# Antibody Fv variants against a Sphaerotilaceae BLUF domain protein

Target sequence: MLVRLVYASRARRDLSPHDLQDIVRRSREHNTVEGITGLLCHTDGVFIQVLEGSREAVNVRYKRIVADERHDQCTLIAYEEIGERRFAGWSMGQVNLHRLNPALLLKYGETQKLDPFRMTGRALTTLFEELVTAGAIECH

Starting Fv, numbered sequentially along each chain: VH: QVQLQQPGAELVKPGASVRLSCKASGYDFTGFYIYWVRQRPGQGLQSIGGIFPLDGYKNFNERFKTKATLTVDKSSSIAYLQLNSLTSEDSAVYYCTREDHVHFNSYLAYWGQGTLVTVSA VL: DIQMTQTTSSLSASLGDRVTISCRASQDDEYSLNWYQQKPDGTVKLLIYYAKKLFSGVSSRFSGSGSGTDYSLTIKNLEQEDIATYFCQQSFLSKKTFGGGTKLEIK

Structure prediction before any mutation:
Amino acid sequence: MLVRLVYASRARRDLSPHDLQDIVRRSREHNTVEGITGLLCHTDGVFIQVLEGSREAVNVRYKRIVADERHDQCTLIAYEEIGERRFAGWSMGQVNLHRLNPALLLKYGETQKLDPFRMTGRALTTLFEELVTAGAIECH
Amino acid sequence: QVQLQQPGAELVKPGASVRLSCKASGYDFTGFYIYWVRQRPGQGLQSIGGIFPLDGYKNFNERFKTKATLTVDKSSSIAYLQLNSLTSEDSAVYYCTREDHVHFNSYLAYWGQGTLVTVSA
Amino acid sequence: DIQMTQTTSSLSASLGDRVTISCRASQDDEYSLNWYQQKPDGTVKLLIYYAKKLFSGVSSRFSGSGSGTDYSLTIKNLEQEDIATYFCQQSFLSKKTFGGGTKLEIK
Repeated sequence: MLVRLVYASRARRDLSPHDLQDIVRRSREHNTVEGITGLLCHTDGVFIQVLEGSREAVNVRYKRIVADERHDQCTLIAYEEIGERRFAGWSMGQVNLHRLNPALLLKYGETQKLDPFRMTGRALTTLFEELVTAGAIECH
Repeated sequence: QVQLQQPGAELVKPGASVRLSCKASGYDFTGFYIYWVRQRPGQGLQSIGGIFPLDGYKNFNERFKTKATLTVDKSSSIAYLQLNSLTSEDSAVYYCTREDHVHFNSYLAYWGQGTLVTVSA
Repeated sequence: DIQMTQTTSSLSASLGDRVTISCRASQDDEYSLNWYQQKPDGTVKLLIYYAKKLFSGVSSRFSGSGSGTDYSLTIKNLEQEDIATYFCQQSFLSKKTFGGGTKLEIK
């Protein structure tokens, strides 16, 4: 049984570029071990992740994420059973924020800024699908 | 039962190299960082660095990046710490430990018993 | 780099006492503060992670508290087996820094 989970959270401190690289690397490493695929976006201290995998693997991963007390506003945005992965090409693809089109953000959000806490789960998921199509995902 | 097994002692001559082993069992070896920690006589604990066995990625405490080399043998579930150009300042107990990682946070959940390295002429 | 300071290097107490061991971080790091016990034979065990969470199998006589830069480990009803050196540790991803340790002795 495959599921897709989307969540957003806020880091409680500013992250250096090296810290962000380490977070992404560790996410990719652990995702590979657990058979999880997905995307990661980080902007202005906010993380957005899409996780696809078995129900068991994704549920365990999300329980671990929520148990991290150093996160603020960890919010489950969407959770659904799926028939196929949408982001199977990435153990953890990173969204290239410099390639975000402000018009695309307005299409799904209230402003030209990416704010997952003010978006529906369907809107955010559709946005990421369009970003994949537009080539805004950096593979590693 | 998560276990990390280390030999008790190594006696080496100055200028030589030594390779310390850490045999892991009771879990998926490839899925957790192994860190190495040094403790000189009468002193505290100091992190050397860690390795992720699945992809071989390494990180080092800046002080050790030329002294130490980290490797793994995935098929035998053994992590290795190699120390080069040994001097008496390298005489210490060396621990391996498994990092548990959740998201941003981590802790060193399981420890080997340590290997006493003695550098003596 | 963050430095972890345990200003008390040695502490003496009596069996049954309540003991508090302090640790200070040089910066307010909101990520992992962990506590470890090293027995006289060199055996090291994790006691507390994320400042307050008790690791599996560890006695409830141990507890952690604190936030920001100031943290403490409390041992209730001190027992002979608690004779050890206690280390705090800041851990953020690859960065790991231990305090200097506090040796606990019985009067």

All structures, and the effect of every sequence change, were computed predictions rather than measurements.

## CDR-L3 and the flanking loops

Light-chain Ser94→Asp raised predicted affinity over the starting design. The serine had hydrogen-bonded to target Asp22, whereas the aspartate formed salt bridges with target Arg25 and Arg26, which apparently outweighed the like charge of Asp22 nearby. This variant became the template, the design on which later variants were built and against which they were compared.

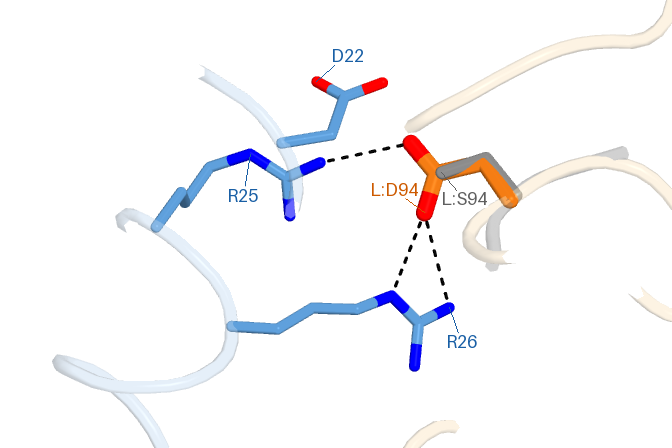
Light-chain Ser94→Asp, with the old side chain in gray, the new one in orange and target Asp22, Arg25 and Arg26 in blue. Here and below, any dashes link polar atoms that lie close in one sampled model; the text counts only contacts that most of the models share.

Heavy-chain Gly31→His with Tyr57→Leu was predicted to diminish binding greatly. The histidine settled against target Val33, but the leucine only grazed target Arg25, where the tyrosine ring had rested. Either the added bulk or the lost aromatic contact could have been responsible, and the template was kept.

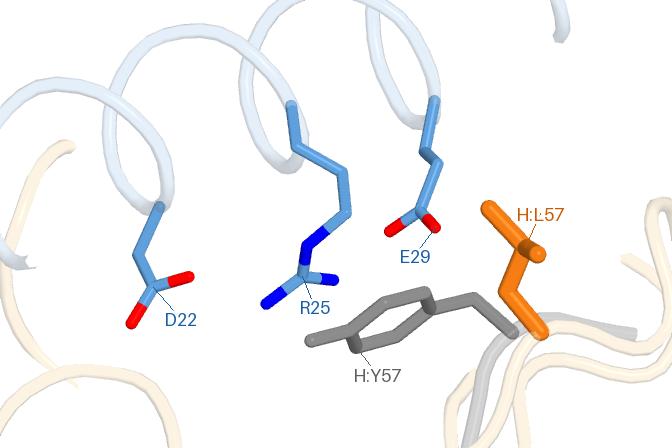
Heavy-chain Tyr57→Leu beside target Asp22, Arg25 and Glu29.

The variant combining heavy-chain Phe52→Pro and light-chain Tyr31→Arg was expected to be a weaker binder. Proline still touched target Glu29 but lacked the phenylalanine's reach to His30 and Val33. Arginine paired with target Glu69, giving up the tyrosine's contacts with target Arg12, Arg13 and Arg70. The new salt bridge seemingly did not offset these losses, and neither replacement was retained.

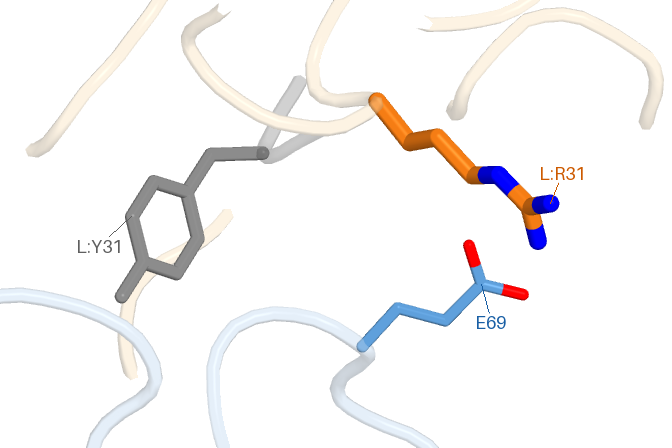
Light-chain Tyr31→Arg near target Glu69, with the old binder overlaid on the new pose.

## CDR-H3 and the contacts along the target helices

Predicted affinity was much higher with heavy-chain Val102→Gly and Asn105→Ser. Glycine gave up most of the valine's packing against target Arg64 and Asp68. Serine preserved the side-chain hydrogen bond to Asp68 and added a backbone one, and heavy-chain His103 and Gly31 gained backbone hydrogen bonds to target Asp68 and His30, respectively. Smaller residues may have let the loop seat more closely, although their contributions were not separated. Both entered the template.

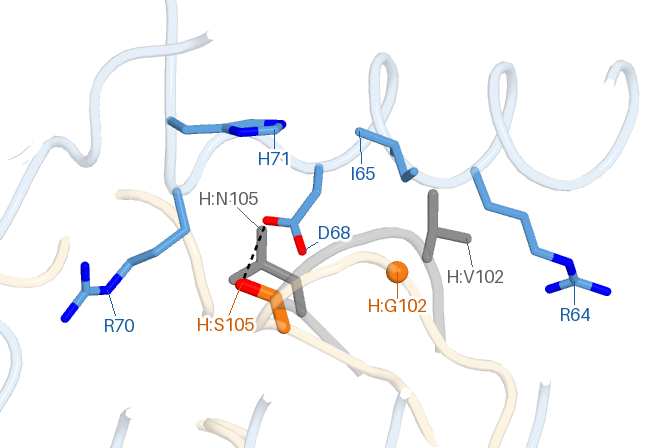
Heavy-chain Val102→Gly and Asn105→Ser with target Arg64, Asp68 and Arg70.

Heavy-chain His101→Asp with light-chain Lys95→Arg left predicted affinity about the same. Aspartate stayed against target His30 and traded contact with target Arg64 for a salt bridge to Arg61. Arginine reached target Asp19, whereas the lysine had no stable partner in this template. The added ion pairs may only have repaid the cost of desolvation and lost contact, and the template stood.

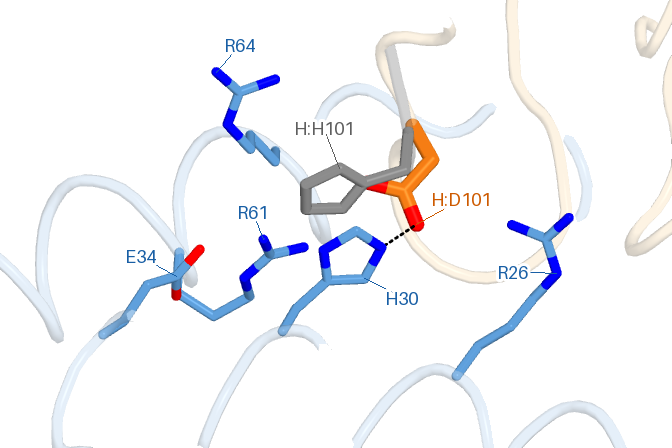
Heavy-chain His101→Asp among target His30, Arg61 and Arg64.

A much weaker binder was expected from heavy-chain Leu54→Ile with light-chain Lys96→Asp. Isoleucine kept the leucine's contact with target Val33 but not with Thr32, and heavy-chain His101 stopped packing against target Arg64. Aspartate removed a like charge near target Arg26 without finding a partner. These modest changes did not readily explain so large a drop, and the variant was set aside.

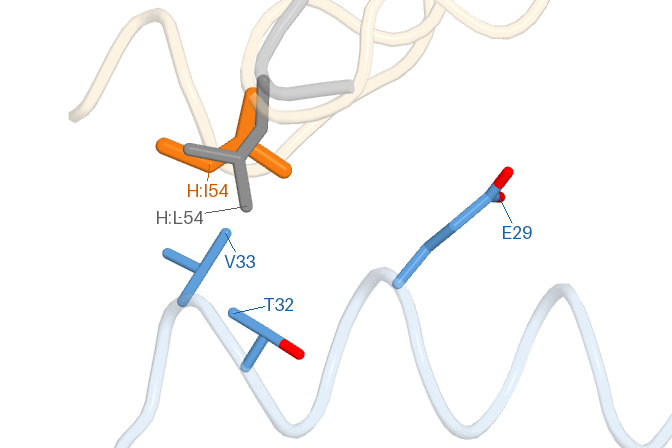
Heavy-chain Leu54→Ile beside target Glu29, Thr32 and Val33.

Heavy-chain Tyr35→Phe and light-chain Asp94→Gln together lowered predicted affinity sharply. Phenylalanine lacked the hydroxyl that had bonded to target Arg26, and neutral glutamine could not maintain the salt bridges to target Arg25 and Arg26. Both replacements withdrew polar partners from the same basic patch, a plausible cause of the decline. The template was unchanged.

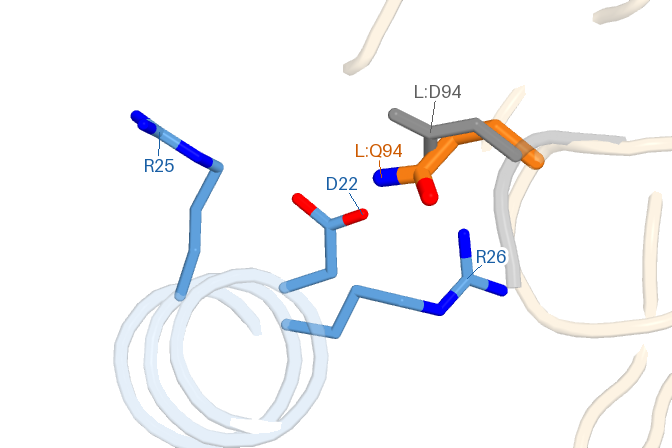
Light-chain Asp94→Gln with target Asp22, Arg25 and Arg26.

Heavy-chain His103→Phe with Phe104→Leu was predicted to boost binding. The new phenylalanine lost the histidine's hydrogen bond to target Tyr7, but kept its packing with target Ile65, Asp68 and His71 and extended it to Ile23 and Phe47. Leucine still lay against target Ile23, Phe47 and Arg70, and both positions retained backbone hydrogen bonds to Asp68. The pair probably fitted this largely hydrophobic patch better, and the variant became the template.

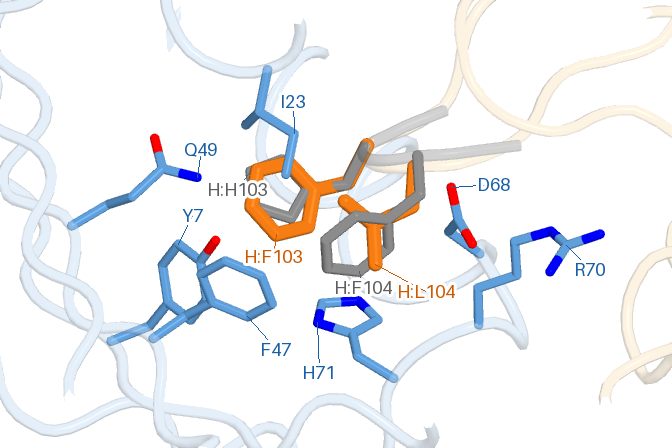
Heavy-chain His103→Phe and Phe104→Leu among target Tyr7, Ile23, Phe47, Asp68 and His71.

## CDR-H1 and the light-chain rim

With heavy-chain Gly31→Phe and light-chain Lys53→Ala, predicted affinity was far lower. Phenylalanine exchanged the glycine's backbone hydrogen bond to target His30 for contact with target Val33, which heavy-chain Phe52 and Leu54 then no longer packed against. Alanine lost the lysine's contact with target Ala67. The new ring may have displaced its neighbours, and neither replacement was adopted.

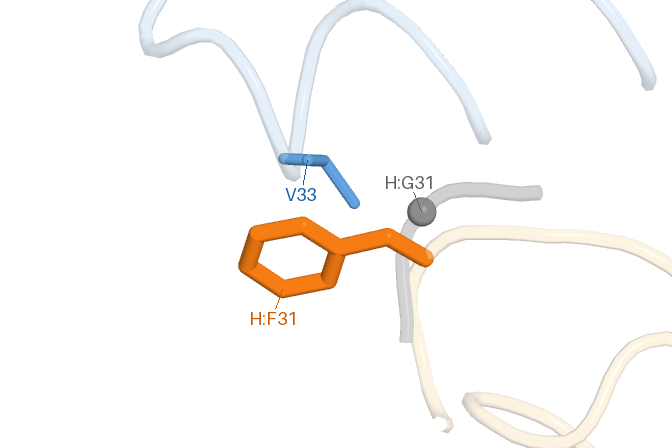
Heavy-chain Gly31→Phe next to target Val33.

Light-chain Asp28→Leu plus Tyr50→Met was expected to give a far weaker binder. Leucine forfeited the aspartate's salt bridge and backbone hydrogen bond to target Arg13. Methionine lay against target Ala67 and Asp68 as the tyrosine had, although a flexible chain may cover that surface less well than a ring. The template remained in place.

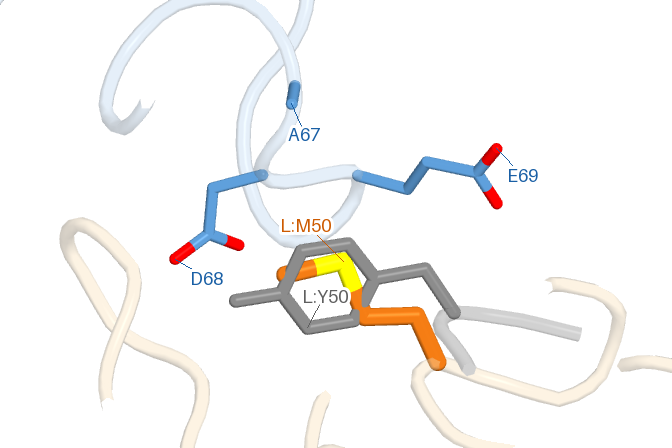
Light-chain Tyr50→Met beside target Ala67, Asp68 and Glu69.

Heavy-chain Ser105→Gly with light-chain Asp28→Glu was predicted to diminish binding. Glycine kept the backbone hydrogen bond to target Asp68 but lost the serine's packing against target Arg70. Glutamate, despite its conserved charge, no longer engaged target Arg13, suggesting that side-chain length mattered there. The pair was not carried forward.

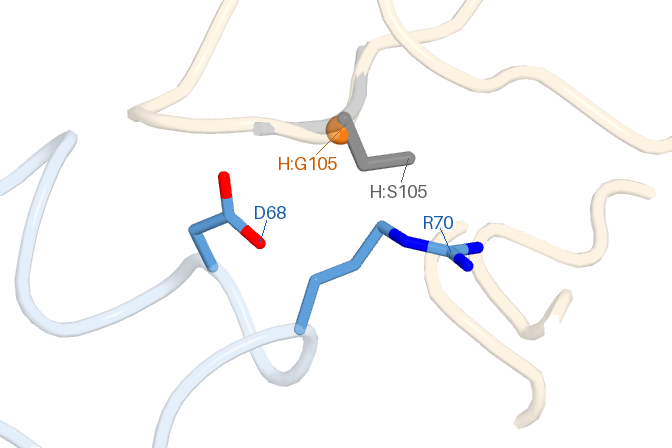
Heavy-chain Ser105→Gly with target Asp68 and Arg70.

Predicted affinity fell steeply for heavy-chain Thr30→Ala with Gly31→Tyr. Alanine lost only a glancing contact with target Val33. Tyrosine leaned on Val33, while the glycine's backbone bond to target His30 disappeared and heavy-chain Phe52 lost its packing with both residues. Every variant with a bulky residue at heavy-chain position 31 had fared similarly, implying limited room, although none isolated that replacement. The template was retained.

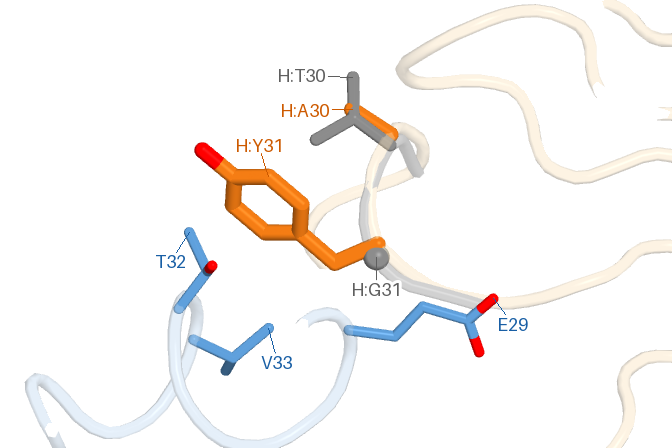
Heavy-chain Thr30→Ala and Gly31→Tyr near target Glu29, Thr32 and Val33, with the old binder overlaid on the new pose.

Light-chain Lys53→Arg made no appreciable difference to predicted binding. Arginine maintained contact with target Ala67 and added a salt bridge to target Glu69, while the bridge between light-chain Asp28 and target Arg13 was lost. Gain and loss may have cancelled, and the template kept its lysine.

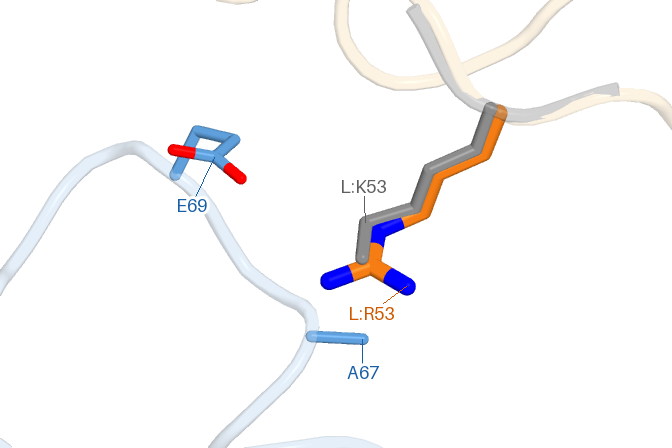
Light-chain Lys53→Arg beside target Ala67 and Glu69.

## The CDR-H3 tip and outlying tyrosines

Heavy-chain Leu104→His with light-chain Tyr31→Asn gave lower predicted affinity. Histidine held on to target Ile23 and Arg70 but not Phe47, and asparagine touched target Glu69 without the tyrosine's contact with Arg12. Reduced packing at either site could account for the result, despite a new salt bridge between heavy-chain Asp100 and target Arg64. The variant was not adopted.

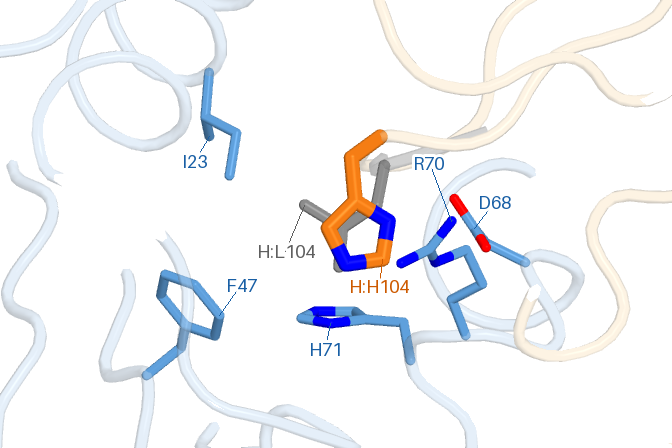
Heavy-chain Leu104→His among target Ile23, Phe47, Asp68 and Arg70.

The heavy-chain pair Tyr57→Lys and Phe103→Ser was predicted to diminish binding severely. Lysine lost the tyrosine's contact with target Arg25. Serine hydrogen-bonded to target Asp68 but abandoned the ring's packing against target Ile23, Phe47, Ile65 and His71, probably leaving the hydrophobic patch underfilled. Either loss may have contributed, and the template stood.

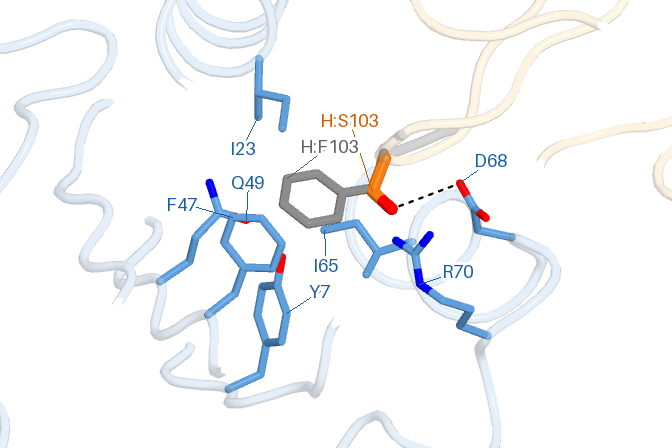
Heavy-chain Phe103→Ser with target Ile23, Phe47, Ile65 and Asp68.

## The interface as a whole

The best design carried light-chain Ser94→Asp and heavy-chain Val102→Gly, His103→Phe, Phe104→Leu and Asn105→Ser. Its interface was modelled with confidence, and its predicted affinity was much higher than that of the starting Fv.

Final sequence: VH: QVQLQQPGAELVKPGASVRLSCKASGYDFTGFYIYWVRQRPGQGLQSIGGIFPLDGYKNFNERFKTKATLTVDKSSSIAYLQLNSLTSEDSAVYYCTREDHGFLSSYLAYWGQGTLVTVSA VL: DIQMTQTTSSLSASLGDRVTISCRASQDDEYSLNWYQQKPDGTVKLLIYYAKKLFSGVSSRFSGSGSGTDYSLTIKNLEQEDIATYFCQQSFLDKKTFGGGTKLEIK

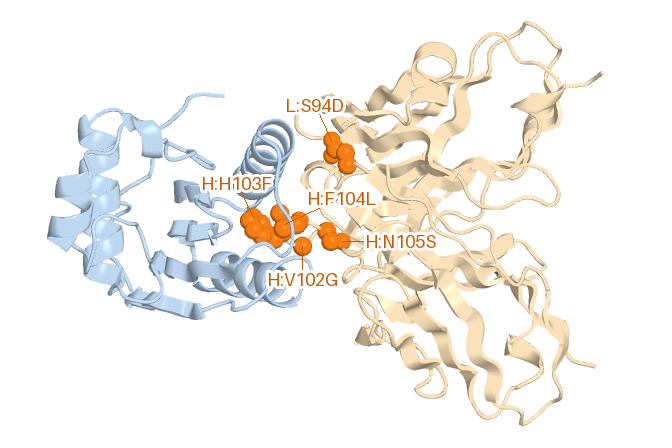
The final complex, with the target in pale blue, the binder in pale orange and side chains that differ from the start as orange spheres.

The predictions favored a heavy-chain CDR-H3 with a hydrophobic tip, Phe103 and Leu104, against target Ile23 and Phe47. Small flanking residues, Gly102 and Ser105, accompanied backbone hydrogen bonding from this loop to target Asp68. At target Arg25 and Arg26, they favored an acidic partner: light-chain Asp94 was the only gain traced to a single replacement, and it joined heavy-chain Glu99 at Arg26.

Around these anchors, the evidence came from paired replacements and was less certain. It favored glycine at heavy-chain position 31, a short acidic side chain at light-chain position 28 facing target Arg13, and aromatic rings at heavy-chain positions 52 and 57 and light-chain positions 31 and 50. The predictions argued against bulk at heavy-chain position 31, polar residues at the CDR-H3 tip and stripping partners from target Arg26. Extra salt bridges at the rim were no guarantee of higher predicted affinity when existing contacts were lost in exchange.